The target was 6-carboxy-5,6,7,8-tetrahydropterin synthase from Gemmatimonadota: MDERMVYTVSAQAHYDAAHFLRNYDGKCAQLHGHRYVVEVAVQSEELDESGIAFDFVDLKAHLRDLAGMLDHQNLNDLAPFREVETSAENQAAWFYRELKARLPEKLAGGLLYARVWETPTNWAQYGPAHAPLPASRTFPVD

The starting binder was an antibody Fv: VH: QITLKESGPTLVKPTQTLTLTCTVSGFSLTSHNVHWIRQPPGKALEWLGVILHNGYKRYNAAFMSRLTITKDNSKNQVVLTMNNMDPVDTATYYCARLDSITEYFLYWGQGTLVTVSS VL: DIQMTQSPSSLSASVGDRVTITCKASQDIYYILAWYQQKPGKAPKLLIYDATNRATGVPDRFSGSGYGTDFTFTISSLQPEDIATYFCQQDWKDPLTFGQGTKLEIK

The two are predicted to dock like this:
């Protein structure tokens, strides 16, 4: 087993959005809302001259901007979800891809995952197959 | 070569139902979505709706009460049906498909002018 | 619905001129905007996508810029074949909406 040491920085943001599932027979096929929480993590083997792998403020700012695009929206009306369901899985994939495009190239390769909680107990994650699972099985309510 | 072509009547009377067919070539309706967009003479384009590769539809709310989009994957055909036509519905009707890379409308039919008059 | 307002509604310019057309969205659409060229009797042709990227085969004289609500389309040196109507389109939020168009003529 390779014992490689890395630094990991994470950030989270929330957004309130409505959606429905097109391919579902049940209550989720009706328009409904969630308070979503999105979490991302970035890893690096190196630090900058200030001893920082990536500034929390910068990572959180990028994530907050993306969450703001979805906040107070009906997700079914938005471009990312025209051709895919508005599931937490597809939201996680969208956050991952968009954030990867925003990060400096040096750090974009270290993006571990984007994880979306649609409830305190239900989440979905997108990232490379080796990405870690959450330390907790639930996300605390604010 | 990806192509789309609209066909159907060019003259419709008020209150009648319009049926237009988009025949596609060079791609599968099971893997790509087809949109309908119209342009009243001298006016802006108006998006009408889309039928997805899996058969689900999204409609512009302004038209959804009288608009139906269906398809036959084996015939490479997408059908627009619009009930209760009115002279304000006079327009050139296009079917269109997104480019897989850019996800904007790269492929358009030639369009067909439908005139609604007595 | 997101309204797309173009300015000017028409313009006349000479071959070789720099032409600028603007498009304003009624709410934030970020970078999710396209520019199309439409000649009389023809379907629109995609020129610019995601506000700034030229579609394949589109000459270098065409460019776009902007983010948020204010967008600009530029032809750096007008050519005779550029006579057309130009439209912006937001693709961020349903229903997809188009600008009213700018009719470009050669003096």
């Amino acid at each position: 087993m390779d014992e490689r040491m890395v630094y990991t920085v994470s950030a989270q943001a929330h957004y309130d959005a409505a959606h429905f599932l097109r391919n579902y027979d049940g209550k989720c096929a009706q328009l409904h809302g969630h308070r979503y929480v999105v979490e991302v993590a970035v890893q690096s083997e190196e630090l900058d001259e200030s001893g920082i792998a990536f500034d929390f403020v910068d990572l959180k700012a990028h994530l907050r901007d993306l969450a703001g695009m979805l906040d107070h929206q009906n997700l079914n009306d938005l471009a990312p979800f025209r051709e895919v369901e508005t599931s937490a899985e597809n939201q996680a994939a969208w956050f991952y891809r968009e954030l990867k495009a925003r990060l400096p190239e040096k750090l974009a390769g270290g993006l571990l995952y984007a994880r979306v909680w649609e409830t305190p107990t239900n989440w979905a994650q997108y990232g490379p197959a080796h990405a870690p699972l959450p330390a907790s099985r639930t996300f605390p309510v604010d | 070569q990806i192509t789309l072509k609209e066909s159907g009547p060019t003259l419709v009377k008020p209150t009648q139902t319009l049926t237009l067919t988009c025949t596609v070539s060079g791609f599968s309706l099971t893997s790509h979505n087809v949109h309908w967009i119209r342009q009243p003479p001298g006016k802006a384009l108006e998006w009408l709706g889309v039928i997805l590769h899996n058969g689900y539809k999204r409609y512009n709310a302004a038209f959804m009460s009288r608009l139906t989009i269906t398809k036959d994957n084996s015939k490479n055909q997408v059908v627009l049906t619009m009930n209760n036509m009115d002279p304000v519905d006079t327009a050139t009707y296009y079917c269109a498909r997104l480019d897989s890379i850019t996800e904007y409308f790269l492929y358009w039919g030639q369009g067909t002018l439908v005139t609604v008059s007595s | 619905d997101i309204q797309m307002t173009q300015s000017p509604s028409s313009l006349s310019a000479s071959v070789g001129d720099r032409v600028t057309i603007t498009c304003k969205a009624s709410q934030d659409i970020y970078y999710i905007l396209a520019w199309y060229q439409q000649k009389p009797g023809k379907a629109p042709k995609l020129l610019i996508y995601d506000a700034t990227n030229r579609a394949t085969g589109v000459p270098d004289r065409f460019s776009g810029s902007g983010y948020g609500t204010d967008f600009t389309f530029t032809i750096s040196s007008l050519q005779p074949e550029d006579i057309a109507t130009y439209f912006c389109q937001q693709d961020w939020k349903d229903p997809l909406t188009f600008g009213q168009g700018t009719k470009l003529e050669i003096k």

The site centred on target loop residues Leu78, Ala79 and Pro80, which offered a nonpolar surface together with Met69 on a helix. Around them lay charged residues, including Arg22, Asp77, Arg82, Glu83 and Glu98.

Binder residues are marked HC (heavy chain) or LC (light chain) and numbered sequentially along each chain. All structures and outcomes here were computed, and none was confirmed by experiment. Each mutant was made from the running best and compared with it, and only improvements were carried forward.

LC K93P made the modelled interaction much weaker. In CDR-L3, LC Lys93 had hydrogen-bonded to target Gln73 and rested against Leu78. The mutant could not be placed reliably on the target, so the cause is uncertain, but proline would remove the side-chain bond and might distort the loop.

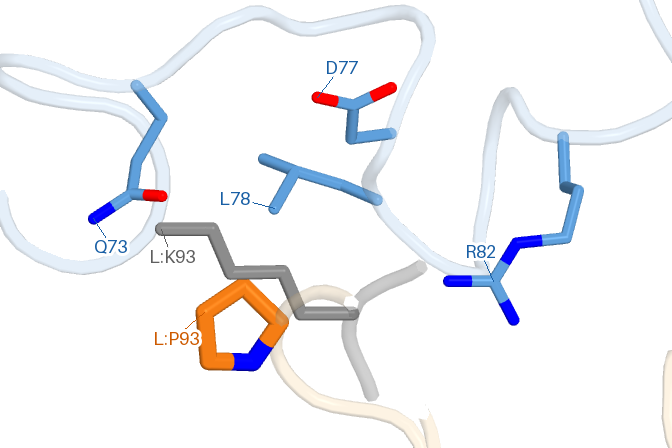
LC K93P, with the old side chain in gray, the new one in orange, and target Gln73, Asp77, Leu78 and Arg82 in blue. In every panel, a dashed line is a polar contact in that particular model; the discussion ignores those that don't recur across predictions.

LC K93G was strongly disfavored by the calculation. It too gave no dependable binding geometry. Since rigid proline and flexible glycine both fared badly, the shared loss of the lysine's contacts with target Gln73 and Leu78 seemed the simplest explanation.

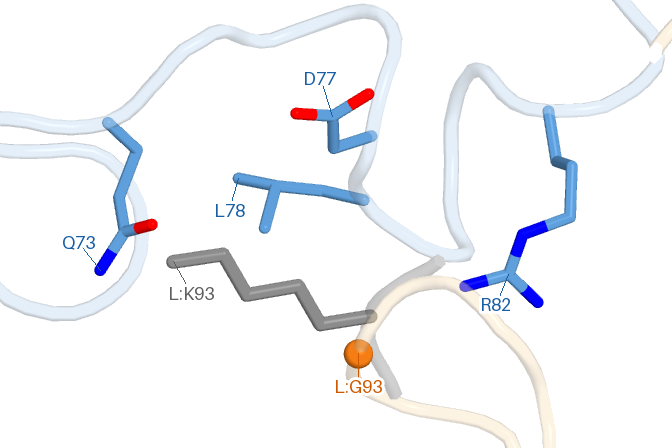
LC K93G beside target Gln73, Asp77, Leu78 and Arg82.

With LC D91Q, predicted affinity was higher, and this mutant became the running best. The CDR-L3 aspartate had made both a backbone hydrogen bond and a salt bridge to target Arg82, while glutamine kept only the backbone bond. The salt bridge was apparently dispensable, though the contacts did not explain the gain.

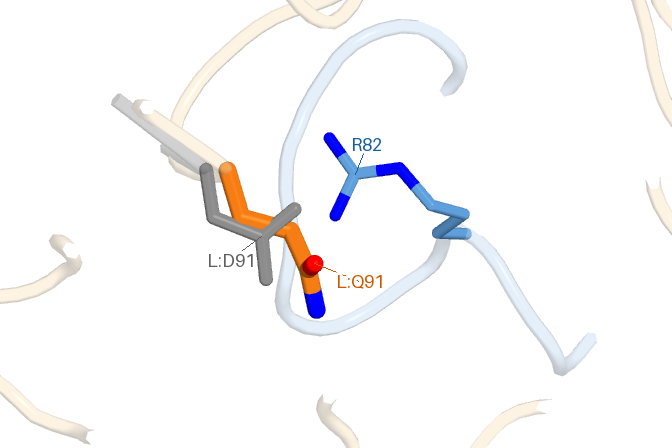
LC D91Q with target Arg82.

LC Y31K improved the modelled interface and was kept. The tyrosine, in CDR-L1, had hydrogen-bonded to target Glu98, whereas the lysine made no consistent contact. Its positive charge may have complemented the glutamate from a distance, since electrostatic attraction does not require groups to touch.

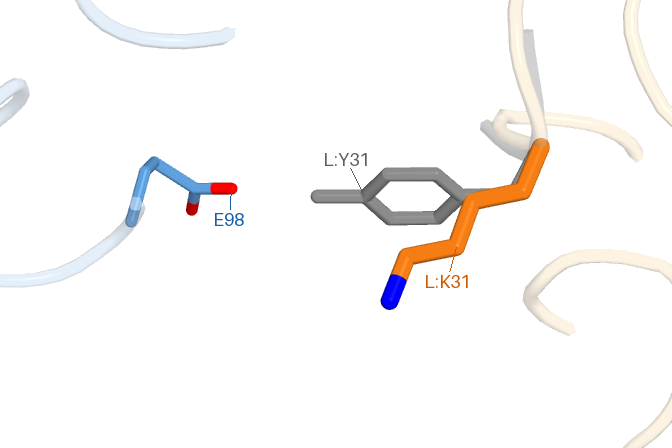
LC Y31K with target Glu98.

LC D94R left predicted affinity about the same and was not retained. In CDR-L3, the aspartate had formed a salt bridge with target Arg82 while lying against the similarly charged Asp77. Arginine leaned on both residues and hydrogen-bonded to the backbones of target Asn76 and Arg82. Both versions made a main-chain hydrogen bond with Asp77, and the side-chain gains and losses may have cancelled out.

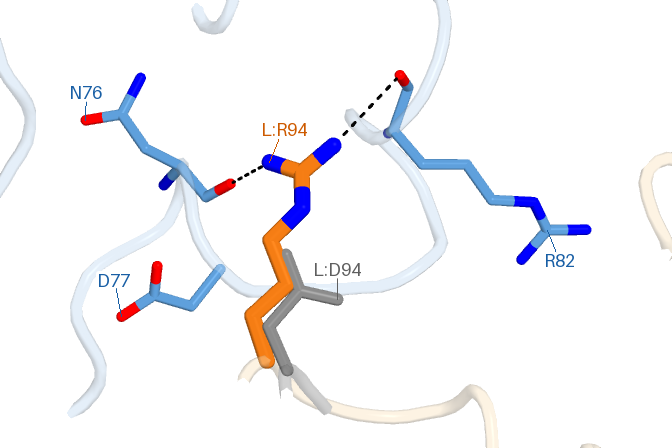
LC D94R among target Asn76, Asp77 and Arg82.

The modelled interaction got stronger with LC I32Y, which joined the running best. Isoleucine at this CDR-L1 position had no stable contact, but the larger tyrosine reached target Ala79. Next door, LC Lys31 now formed a salt bridge with target Glu98. The benefit could have come from the ring's own packing, from better placement of its neighbour, or from both.

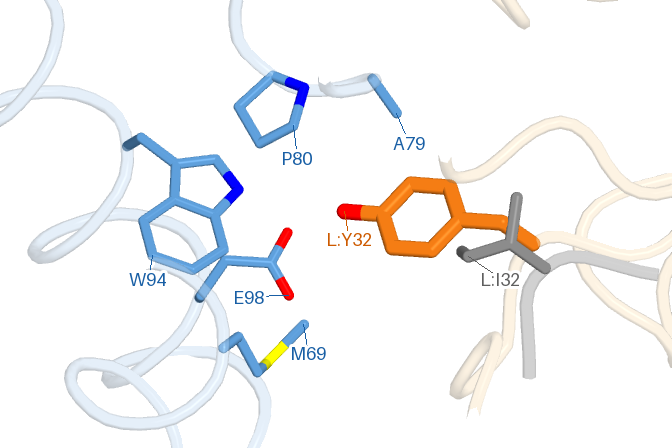
LC I32Y with target Met69, Ala79, Pro80, Trp94 and Glu98.

LC K93N was less likely to bind, by the model. Asparagine preserved the contact with target Leu78 but lost the hydrogen bond to Gln73. Taken with the proline and glycine mutants, this suggested that the position needed a side chain long enough to pass Leu78 and bring a donor to Gln73.

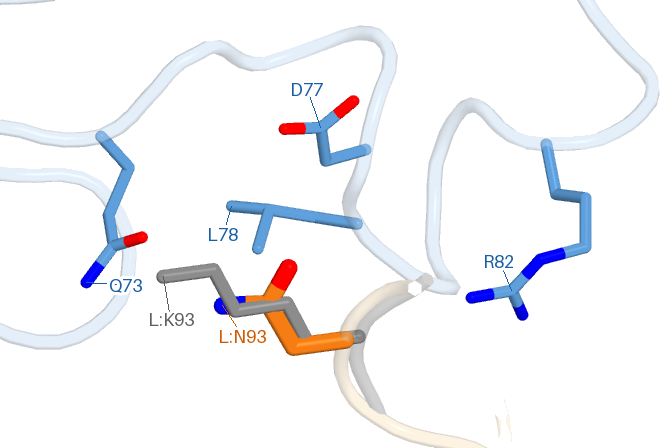
LC K93N near target Gln73, Asp77, Leu78 and Arg82.

LC Y30I lowered predicted affinity. The CDR-L1 tyrosine had lain against target Met69, and isoleucine touched both Met69 and Trp94. Elsewhere, LC Asp28 met target Met69, LC Tyr32 hydrogen-bonded to target Trp94, and HC Asn54 bonded to the backbone of target Arg22. These added contacts did not account for the decline, a reminder that more contacts need not mean a better interface.

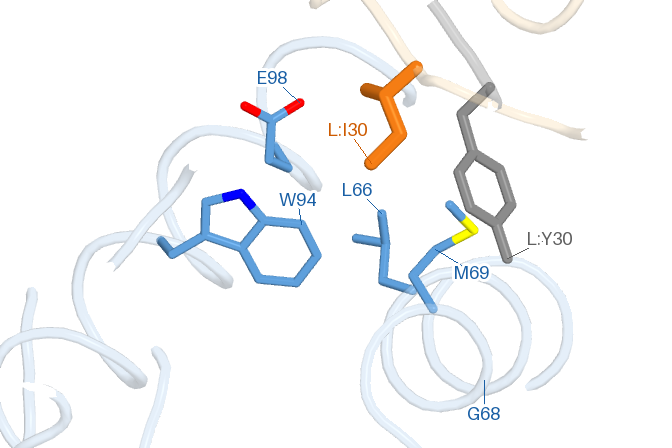
LC Y30I with target Leu66, Gly68, Met69, Trp94 and Glu98.

The modelled interface deteriorated sharply with LC Y30V. Where tyrosine had covered target Met69, valine yielded no trustworthy complex to inspect. Both isoleucine and valine are aliphatic and branch close to the backbone, so a flat aromatic ring may suit this methionine better.

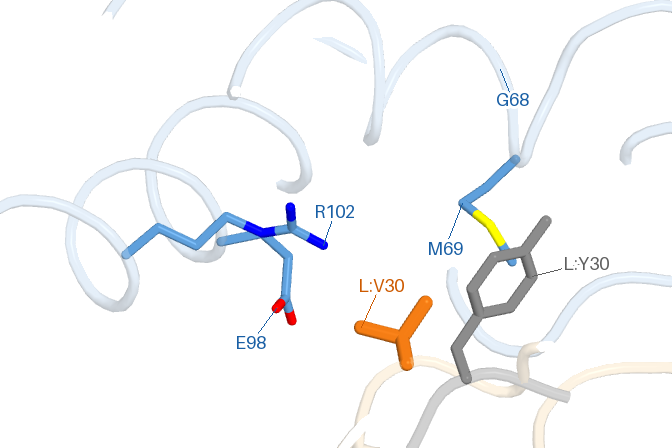
LC Y30V beside target Gly68, Met69, Glu98 and Arg102.

The calculation disfavored LC Q91W. Tryptophan retained glutamine's backbone hydrogen bond to target Arg82 and added packing against that arginine, as did LC Leu96. No lost contact explained the result, although the bulky ring may have crowded the space around Arg82.

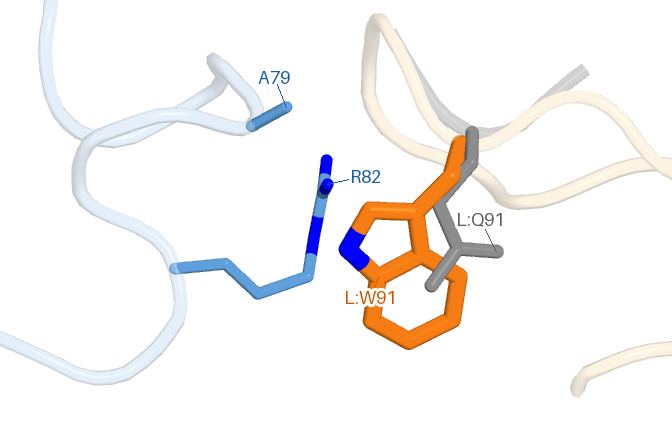
LC Q91W with target Ala79 and Arg82.

HC R58K strengthened the modelled interaction and was carried forward. In the preceding running best, this CDR-H2 arginine had a salt bridge with target Asp77 but also sat close to the positive Arg22. Lysine kept the bridge, avoided that close approach and hydrogen-bonded to the backbone of target Asn76. Reduced repulsion and the new bond plausibly both helped.

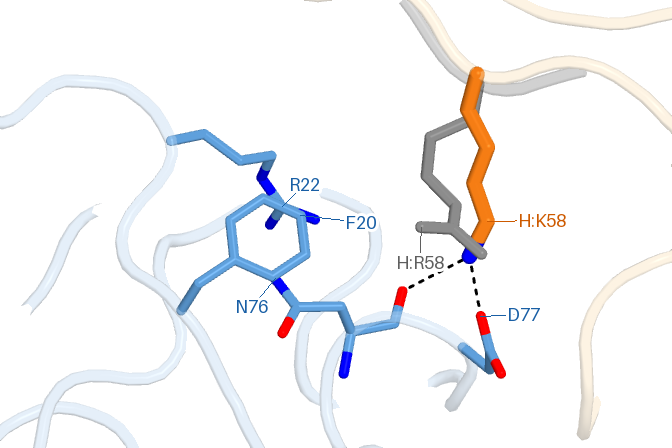
HC R58K among target Phe20, Arg22, Asn76 and Asp77.

Predicted affinity was far lower for LC W92I. The CDR-L3 tryptophan had spanned target Met69, Leu78, Ala79 and Pro80. Isoleucine held the main-chain hydrogen bond with Ala79 but packed only against Met69, and LC Asp94 lost its packing against target Asp77. New contacts from LC Tyr30 to target Asp65 and Met69, and from LC Tyr32 to Met69, did not compensate. The broad indole ring probably covered this nonpolar patch in a way isoleucine could not.

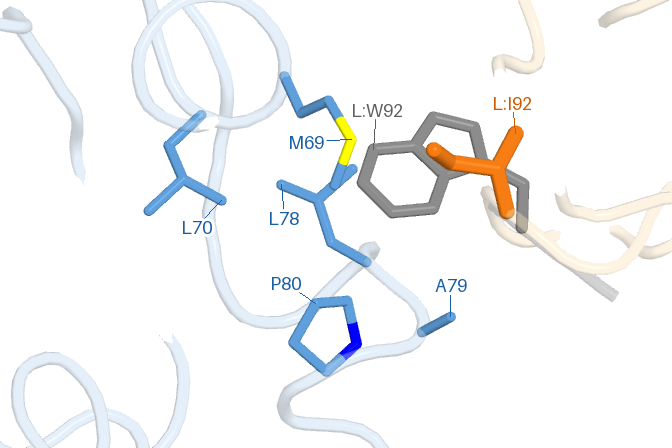
LC W92I with target Met69, Leu70, Leu78, Ala79 and Pro80.

LC D94P weakened the modelled interaction. Proline still touched target Asp77 but lost the main-chain hydrogen bond to it, along with the salt bridge to target Arg82. LC Tyr32 gained a contact with target Pro80, while HC Tyr56, Lys58 and Leu98 lost theirs with target Arg22, Asn76 and Arg82, respectively. Because arginine had been tolerated here, proline's missing backbone NH and restricted geometry were likelier causes than the loss of negative charge.

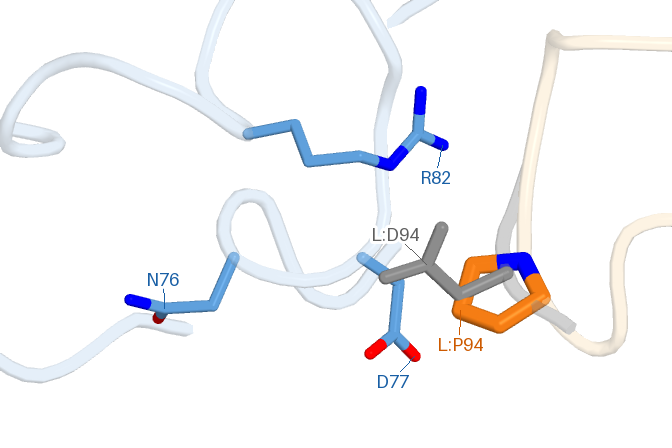
LC D94P beside target Asn76, Asp77 and Arg82.

HC Y56D made little difference to the calculation, so tyrosine stayed. Its ring, in CDR-H2, had rested on target Phe20 and Arg22. Aspartate only grazed Arg22, and HC Lys58 now lay near that like charge. Attraction between the aspartate and arginine may have offset these costs, or the original packing may have contributed little.

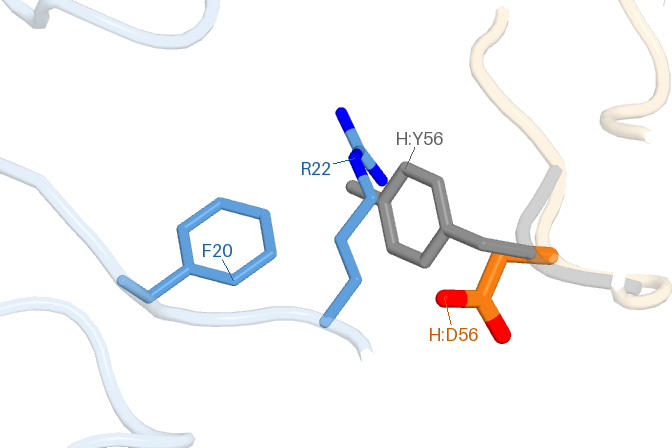
HC Y56D with target Phe20 and Arg22.

After HC E103N, the modelled interface was about as good as before, and the mutation was left out. The CDR-H3 glutamate had pressed against target Glu83, which asparagine scarcely reached. A contact between two acidic side chains probably offered little to lose.

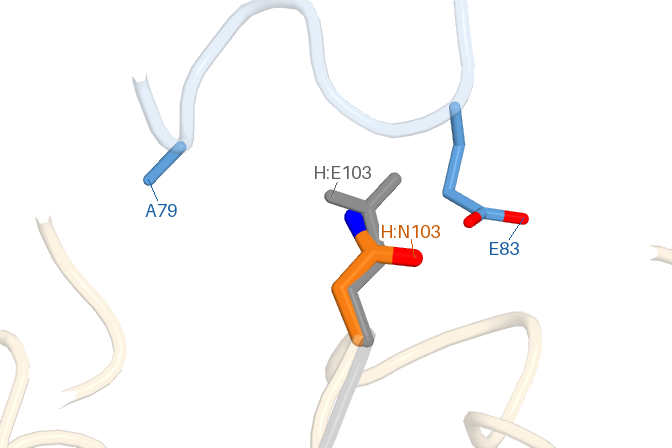
HC E103N near target Ala79 and Glu83.

The best design overall combined LC Y31K, LC I32Y, LC D91Q and HC R58K. It had a confidently predicted interface and was far more likely to bind than the start, by the model. Its sequence was: VH: QITLKESGPTLVKPTQTLTLTCTVSGFSLTSHNVHWIRQPPGKALEWLGVILHNGYKKYNAAFMSRLTITKDNSKNQVVLTMNNMDPVDTATYYCARLDSITEYFLYWGQGTLVTVSS VL: DIQMTQSPSSLSASVGDRVTITCKASQDIYKYLAWYQQKPGKAPKLLIYDATNRATGVPDRFSGSGYGTDFTFTISSLQPEDIATYFCQQQWKDPLTFGQGTKLEIK

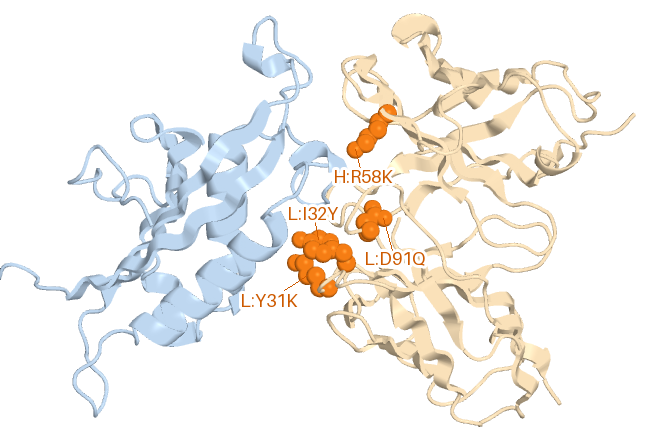
The whole final complex, with the target in pale blue, the binder in pale orange and side chains that differ from the start as orange spheres.

For this target, the predictions favored aromatic cover over the nonpolar surface: LC Trp92 across target Met69 and Leu78 to Pro80, LC Tyr30 on Met69, and LC Tyr32 on Ala79. Around that core they favored lysines, with LC Lys93 reaching target Gln73, LC Lys31 pairing with target Glu98, and HC Lys58 pairing with target Asp77 while staying clear of Arg22. At LC 91, beside target Arg82, neutral glutamine was preferred to aspartate or tryptophan. LC 94 accepted aspartate or arginine, both of which preserved the main-chain bond to target Asp77, and HC 56 and HC 103 each tolerated the one replacement tried. The changes to avoid, by the model, were swapping the rings at LC 30 or LC 92 for branched aliphatic side chains, shortening LC Lys93, and putting proline at LC 93 or LC 94.